# Designing a minibinder for the flagellar secretion chaperone FliS

Target, FliS from Betaproteobacteria: MFSNPIASYQQISIESDIRGADPHRLIVLLFDGAESAMQQALVLLAANDYKGKSDALMKAIDIILSGLSASLDTEQGGDLAQNLKALYEYMVSRLVYANVHKDAAAIREVQGLLGEIASAWREIGTPGRQNPEQQP

Starting binder, 72 residues: MLPSEEFAALPAETAETGDPDARRELRRAVRALRDALRDALRDAVDAGTWDEFRETFGGGIEELAYRVLVNR

Computed backbone of the complex, before any changes:
Amino acid sequence: MFSNPIASYQQISIESDIRGADPHRLIVLLFDGAESAMQQALVLLAANDYKGKSDALMKAIDIILSGLSASLDTEQGGDLAQNLKALYEYMVSRLVYANVHKDAAAIREVQGLLGEIASAWREIGTPGRQNPEQQP
Amino acid sequence: MLPSEEFAALPAETAETGDPDARRELRRAVRALRDALRDALRDAVDAGTWDEFRETFGGGIEELAYRVLVNR
Repeated sequence: MFSNPIASYQQISIESDIRGADPHRLIVLLFDGAESAMQQALVLLAANDYKGKSDALMKAIDIILSGLSASLDTEQGGDLAQNLKALYEYMVSRLVYANVHKDAAAIREVQGLLGEIASAWREIGTPGRQNPEQQP
Repeated sequence: MLPSEEFAALPAETAETGDPDARRELRRAVRALRDALRDALRDAVDAGTWDEFRETFGGGIEELAYRVLVNR
């Protein structure tokens, strides 16, 4: 039984996950990362760890703005891309507001909005991957 | 009103007011946006245009994901 080299395996897995991942997987990872960071911010806010809460919100903001929003081509994507970008900008604005005002409800509002968009990406799954196990 | 025009203006107004009615309208608009995105994703898969779709709605995503998830 091999019980030890987790760190080595973990490092290789992270690089393999990003380098070899299709774009759909990478986008889902961004949604997961932003959701996780917002949830951490809620936990830290409840614990009165305001520095940790701020660090977590800045991570969520960075993922939404520098990951999700930056990946959109509003010239080629038409109204859909323009509306997504506007929504992401709204989310960032709300998270900045939530950070300044320590407003848990604003964080939860953004979690809900992000979750709606993420669900569209998750529902399609990995293009070309089958799910035949959904037999009646 | 078309979701694209009202939606583009909505973020600034909603952020300033926190109005419950505006929040409910925002949720409706976001669900419509979710549905439009889901349809566009499905169309890209069905038409075999996934590579074009990913450049438009996920451009540079490998480098961006690396930056924000690994290399903070």

The site on FliS is mostly helical. The binder's first helix lies by target Asn83 and Tyr90, and its second runs along target Leu113 to Ile124. Its third helix meets target Trp121 and the loop around Asp73, while its fourth covers target Ile18, Leu26, Leu30 and Ile63.

All structures and binding outcomes here are computer predictions, not measurements. Each mutant is made from the parent sequence, the best design up to that point, and replaces it only if predicted affinity increases.

## The helical faces and the binder's N-terminus

Q: What do L26W and E62L do together?

A: Predicted affinity decreases. Binder Trp26 still meets target Tyr90 but trades Leu113 for Leu87. Binder Leu62 keeps target Leu26 and rests against Ile18 instead of Arg19. Either the added bulk or the lost negative charge could be responsible.

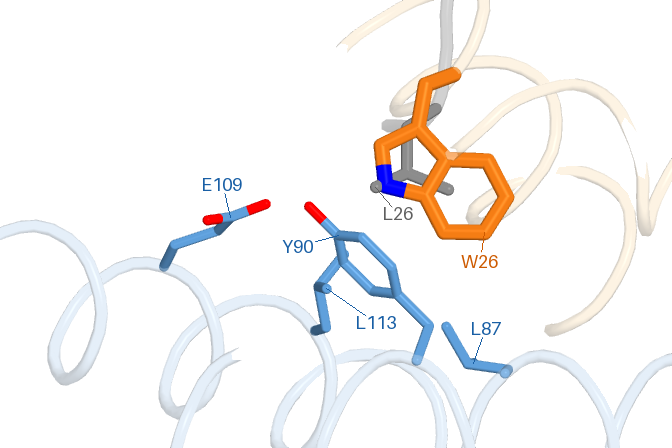
L26W beside target Leu87, Tyr90 and Leu113, with the old side chain gray, the new one orange and target residues blue. These views use one predicted model apiece and draw its polar contacts as dashes; only those that persist from model to model count as bonds in the text.

Q: How does S4A, in the first helix, fare?

A: Predicted affinity increases, and S4A enters the parent sequence. Binder Ser4 only grazes target Asn83, whereas Ala4 sits against Asp79 and Gln82 and makes a backbone hydrogen bond to Asp79. Binder Met1 and Leu2 also gain contacts. Alanine favors helices, which may help seat this end of the chain.

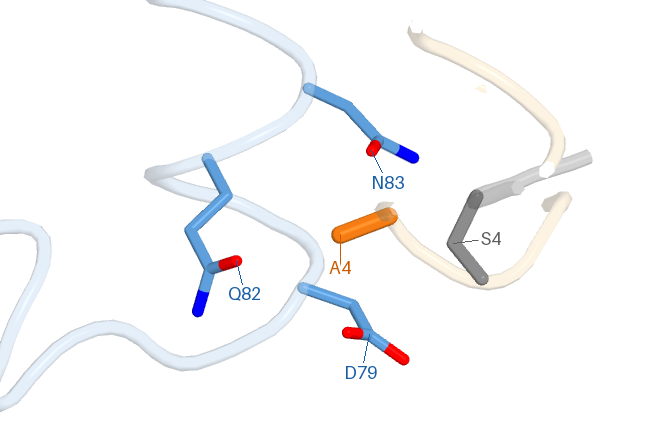
S4A with target Asp79, Gln82 and Asn83.

Q: What follows from L2M, F7R and L33I?

A: This mutant's predicted affinity decreases. Binder Phe7 covers target Asn83, Ala86 and Leu87, but Arg7 hardly reaches Asn83, and binder Met2 lacks the former backbone bond to it. Binder Ile33 keeps the leucine's partners and adds target Leu87. A loosened N-terminus is a plausible cause, though no change is isolated.

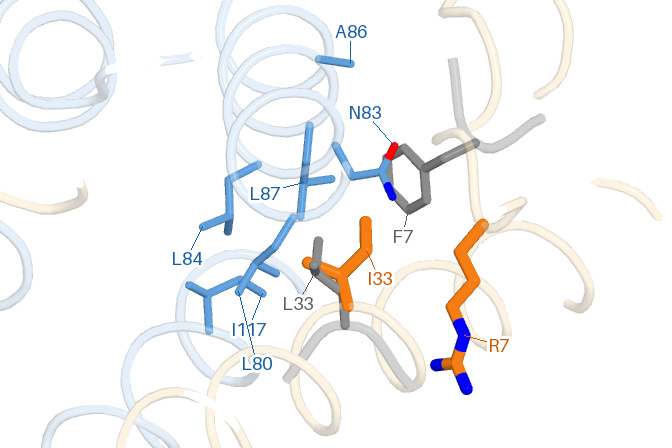
L33I and F7R near target Asn83, Leu84, Ala86 and Leu87.

Q: Does R23Q, in the second helix, make a difference?

A: Predicted affinity stays about the same, so the binder keeps Arg23. Glutamine gives up a salt bridge to target Glu109 but also removes a positive charge near target Arg94. The two effects may cancel.

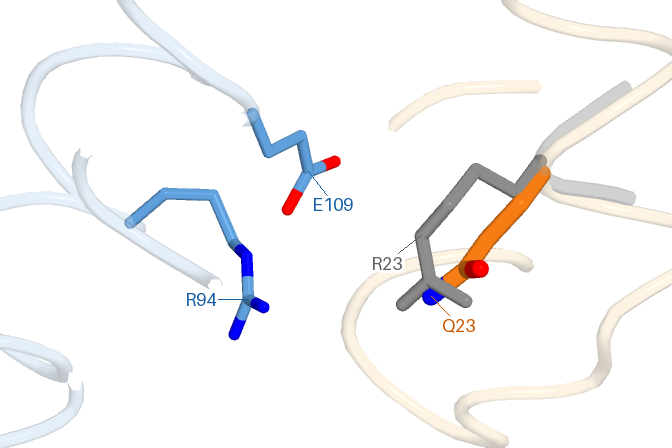
R23Q with target Arg94 and Glu109.

Q: What is the effect of A15T in the first helix?

A: It decreases predicted affinity. Binder Ala15 lies against target Tyr90, while Thr15 instead forms a backbone hydrogen bond to Arg94. Binder Pro11 also leaves target Tyr90, and binder Phe7 leaves target Asn83, suggesting that the branched side chain shifts the helix.

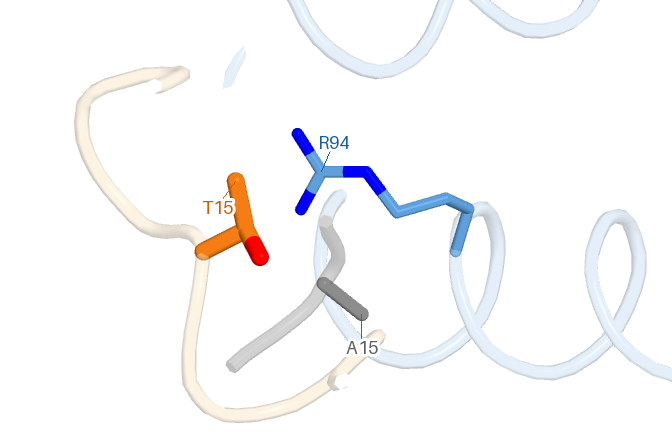
A15T near target Arg94, with the old binder laid onto the new pose.

Q: How do M1Y, A15K and V68P fare together?

A: Predicted affinity decreases sharply. Binder Tyr1 keeps the methionine's contacts, and binder Lys15 adds a hydrogen bond to target Ser93. Binder Val68 meets target Asp62, Ile63 and Ser66, but Pro68 retains only Ile63. Proline lacks the backbone NH that helices use for hydrogen bonding, making it the likeliest suspect.

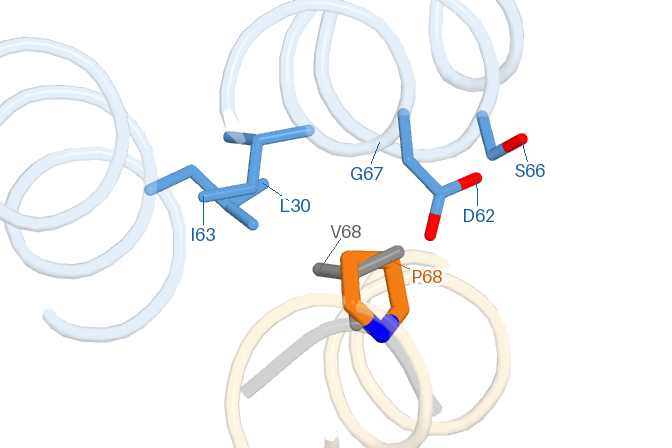
V68P with target Asp62, Ile63 and Ser66.

Q: What happens with F7L and R31S?

A: There is a large decrease in predicted affinity. Binder Leu7 keeps target Ala86 but loses Asn83 and Leu87, and other N-terminal contacts go too. Binder Arg31 only brushes target Glu116 in the parent sequence, so serine removes little contact. The missing aromatic ring probably matters more.

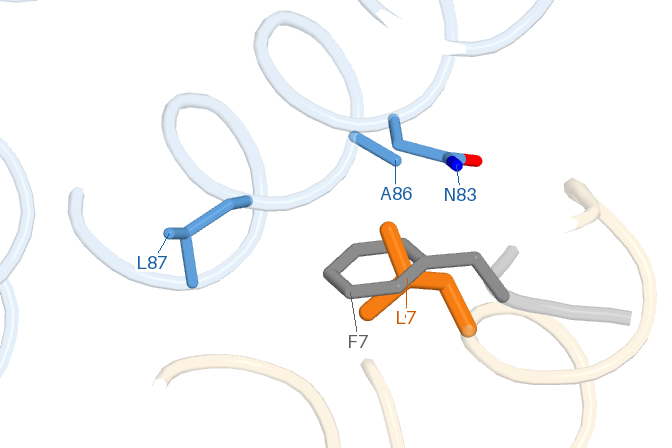
F7L with target Asn83, Ala86 and Leu87.

Q: What comes of combining A4L, A36S and V45A?

A: Predicted affinity decreases steeply. Binder Leu4 holds target Gln82 but loses both the packing and the backbone bond with Asp79. Binder Ala45 no longer reaches target Pro127, while binder position 36 still only skims target Leu80. Too much bulk at 4 or too little at 45 could contribute.

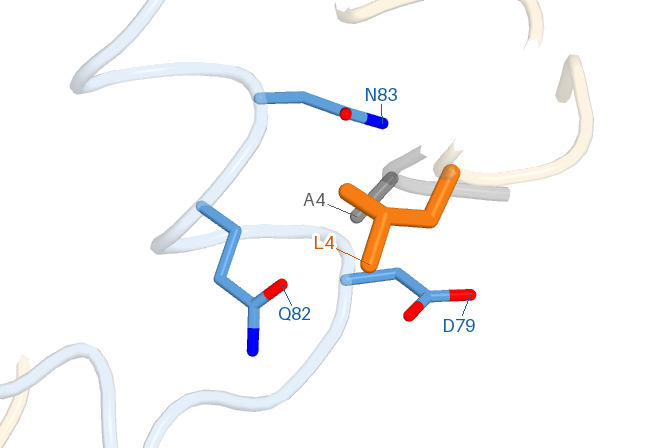
A4L with target Asp79, Gln82 and Asn83.

## Around target Glu116 and Trp121

Q: How does the mutant with P3S and L41M compare?

A: Predicted affinity is essentially unchanged, and neither change is kept. Binder position 3 remains at the fringe of the site. Binder Met41 preserves the leucine's contacts with target Trp121 and Ile124 and adds Ala120, so this patch appears to accept either nonpolar chain.

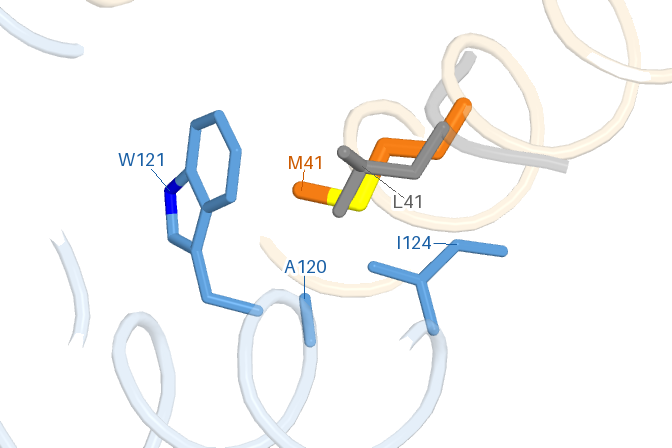
L41M with target Ala120, Trp121 and Ile124.

Q: What do A15E, R54M and V68T do?

A: Predicted affinity holds about level, and the parent sequence stands. Binder Glu15 leaves target Tyr90, while binder Met54 extends from target Pro23 to Ile27 and Trp121. Binder Thr68, shaped much like valine, keeps the same partners. The new packing may offset losses around the first helix.

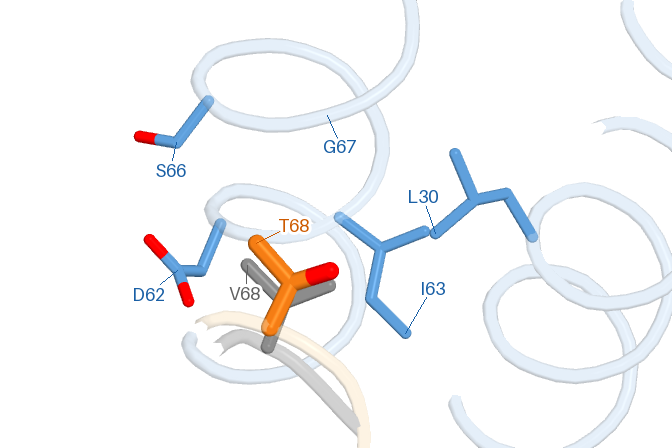
V68T with target Asp62, Ile63 and Ser66.

Q: What results from R34E and V45L in the second helix?

A: Predicted affinity decreases greatly. Binder Arg34 forms a salt bridge with target Glu116, whereas Glu34 puts a like charge beside it, though it gains a hydrogen bond to target Ser119. Binder Leu45 moves from target Pro127 to Ile124. Charge repulsion is the more likely cause.

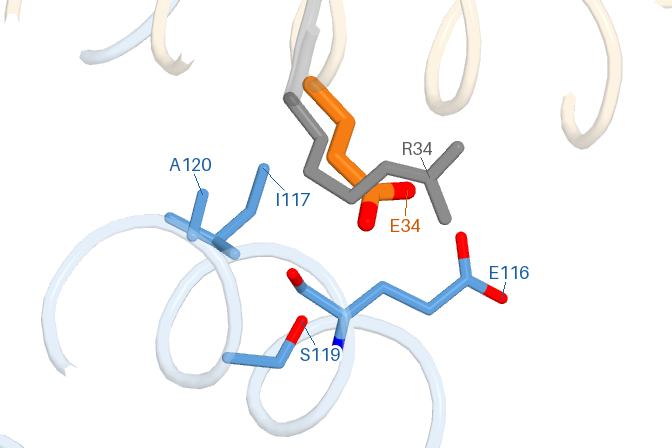
R34E with target Glu116 and Ser119.

Q: How do F7M, V30D and G58F affect the design?

A: They decrease predicted affinity by a wide margin. Binder Met7 has no lasting target contact. Binder Asp30 brings a charge against target Leu87 and Leu113, close to acidic Glu116. Binder Phe58 gains packing but loses the glycine's backbone bond with target Ser71. Any of these could be costly.

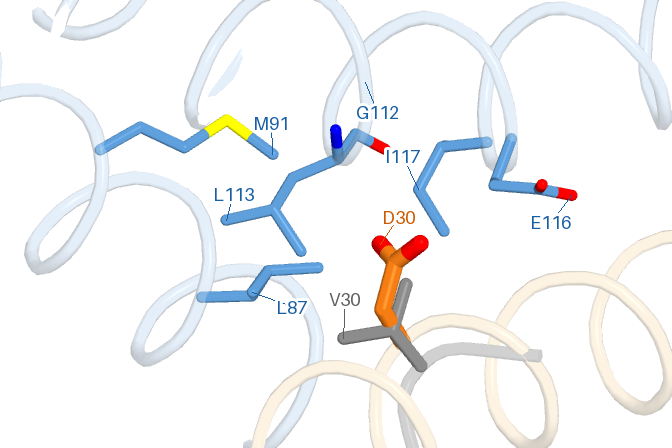
V30D with target Leu87, Leu113 and Glu116.

Q: What is the result of T14V with L33I?

A: Predicted affinity increases, and both join the parent sequence. Binder Ile33 meets target Asn83, Leu84 and Ile117 just as leucine does, and binder Val14 touches target Tyr90 less than threonine does. These contacts do not explain the gain.

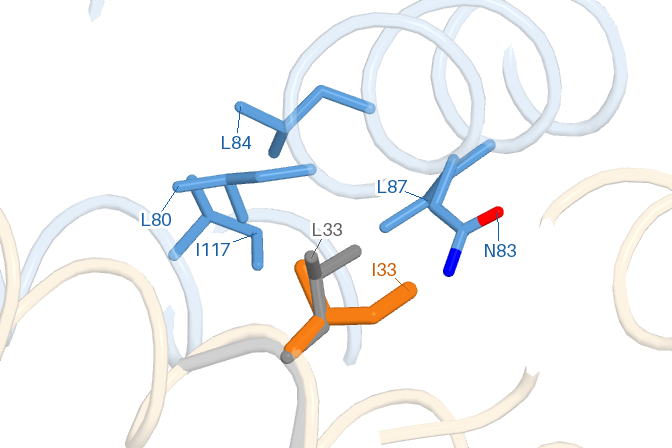
L33I with target Asn83, Leu84 and Ile117.

## The binder's third and fourth helices

Q: What happens with R34H, F53Y and L64Y?

A: A large decrease in predicted affinity follows. Binder His34 loses the salt bridge to target Glu116, and binder Tyr53 loses target Trp121. Binder Tyr64 swings from target Ala70 and Ser71 toward Asp62 and Ile63. Its new hydrogen bonds apparently fail to make up for the combined losses.

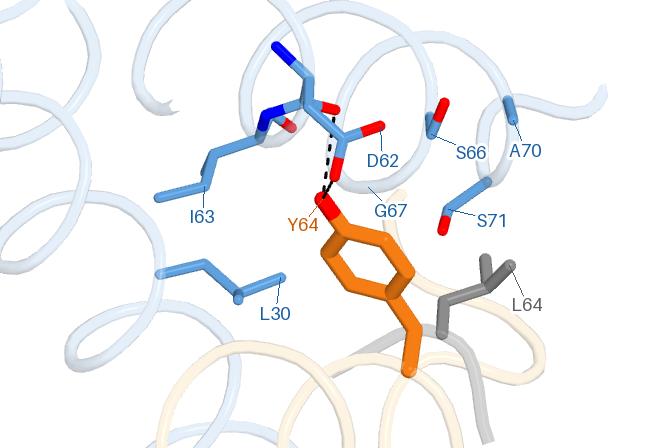
L64Y with target Asp62, Ile63, Ala70 and Ser71.

Q: How do Y66L and N71D fare?

A: Predicted affinity hardly moves, so neither is adopted. Binder Leu66 keeps the tyrosine's contact with target Ile18 and adds Glu15 and Arg19, but binder Ala65 loses target Leu26 and Leu30. Binder position 71 has no stable partner before or after.

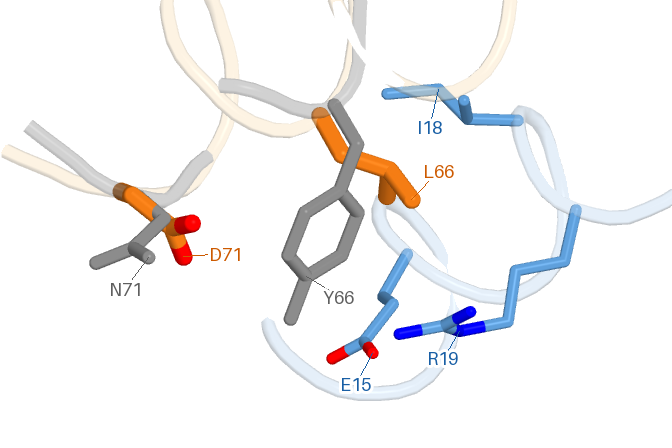
Y66L and N71D, shown with target Glu15, Ile18 and Arg19.

Q: And Y66L alone?

A: Predicted affinity is again about the same, and the parent sequence stays. The gains at binder position 66 and losses at 65 recur and may balance. Comparing the two mutants suggests that N71D does little.

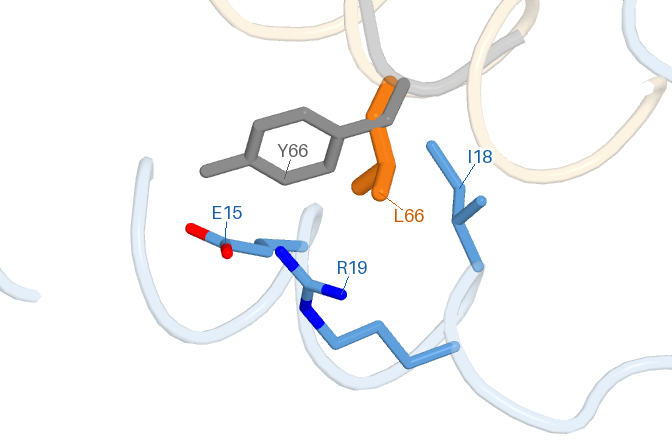
Y66L with target Glu15, Ile18 and Arg19.

Q: What do L41R, T56L and L64M do together?

A: They decrease predicted affinity. Binder Arg41 exchanges packing against target Trp121 and Ile124 for polar bonds to His24 and Glu123. Binder Leu56 keeps its backbone bond to target Asp73, and binder Met64 leaves target Ala70 and Ser71 for Gly67. Lost packing at 41 or 64 may outweigh the new bonds.

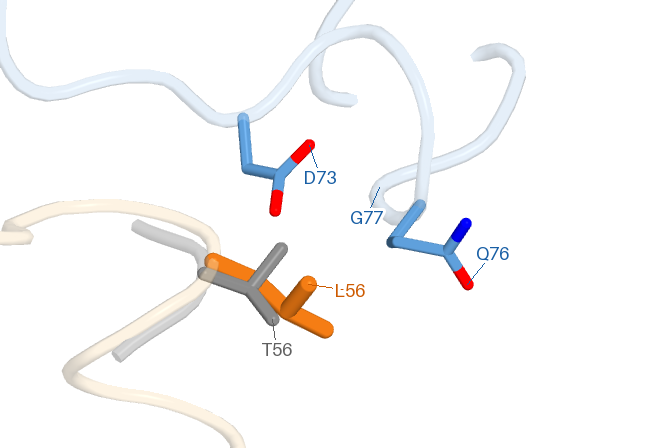
T56L with target Asp73, Gln76 and Gly77.

Q: How does the mutant with L2H, R54Y and V68A compare?

A: Its predicted affinity decreases sharply. Binder Tyr54 adds target His24, Ile27 and Trp121, but binder Ala68 scarcely reaches the surface that valine covers. Binder His2 bonds to target Asp79 instead of Asn83, and neighboring N-terminal contacts disappear. The cost may arise at either end of the binder.

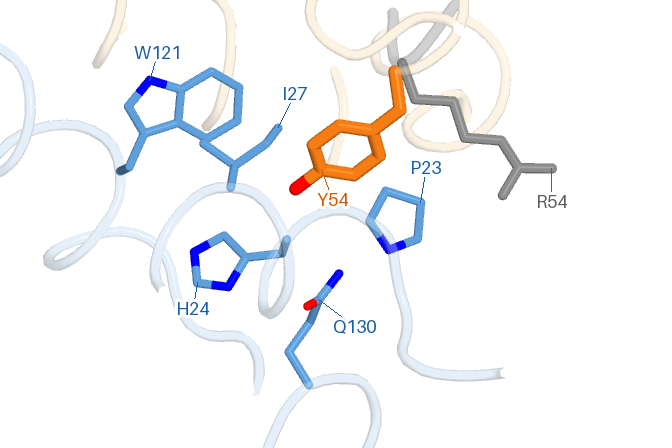
R54Y with target Pro23, His24, Ile27 and Trp121.

Q: What follows from P11V, R54I and Y66E?

A: Predicted affinity increases, and all three are kept. Binder Val11 stays on target Tyr90, and binder Ile54 adds target Trp121 to its Pro23 contact. Binder Glu66 trades target Ile18 for a salt bridge with Arg19. Both the nonpolar packing and the charge pairing look favorable, but their contributions cannot be separated.

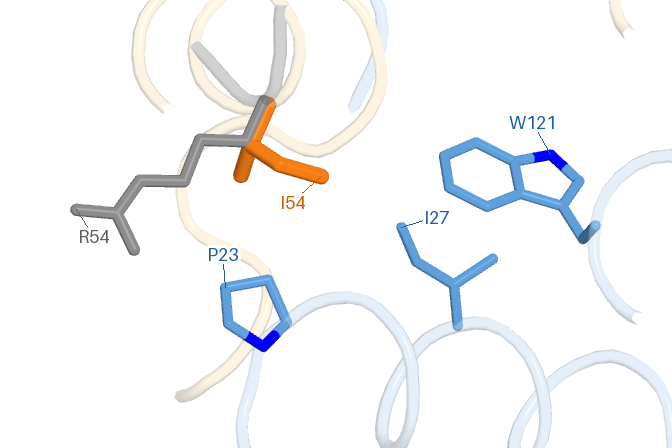
R54I with target Pro23, Ile27 and Trp121.

## The whole interface

The best design carries S4A, P11V, T14V, L33I, R54I and Y66E. Its predicted affinity is far higher than the starting binder's, and its interface is modelled with confidence.

Final binder: MLPAEEFAALVAEVAETGDPDARRELRRAVRAIRDALRDALRDAVDAGTWDEFIETFGGGIEELAERVLVNR

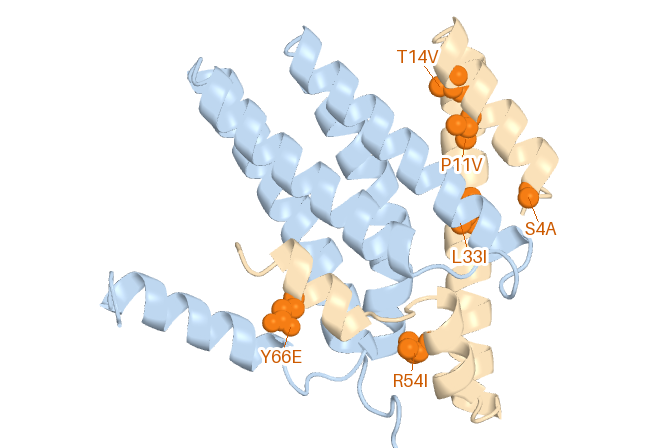
The final complex, with the target pale blue, the binder pale orange and side chains that differ from the start as orange spheres.

The predictions favor a nonpolar second helix, with binder Val30, Ile33, Leu37 and leucine or methionine at 41 covering target Leu87, Leu113, Ile117 and Trp121. Binder Phe57, Ile61, Leu64 and Leu69 extend the packing, binder Gly58 and Gly59 bond to the backbone of target Ser71, and binder position 68 suits a valine-sized side chain.

In the first helix, they favor a small alanine at 4 beside target Asp79 and phenylalanine at 7 over target Ala86 and Leu87. Around the edges, the favored design pairs opposite charges: binder Arg34 with target Glu116, binder Arg38 with target Glu123, and binder Glu66 with target Arg19.

Threonine at binder position 15 decreases predicted affinity on its own. The other warnings come from combined changes and are less certain: the predictions argue against replacing binder Phe7, putting acids at 30 or 34, putting arginine at 41, and using proline or alanine at 68.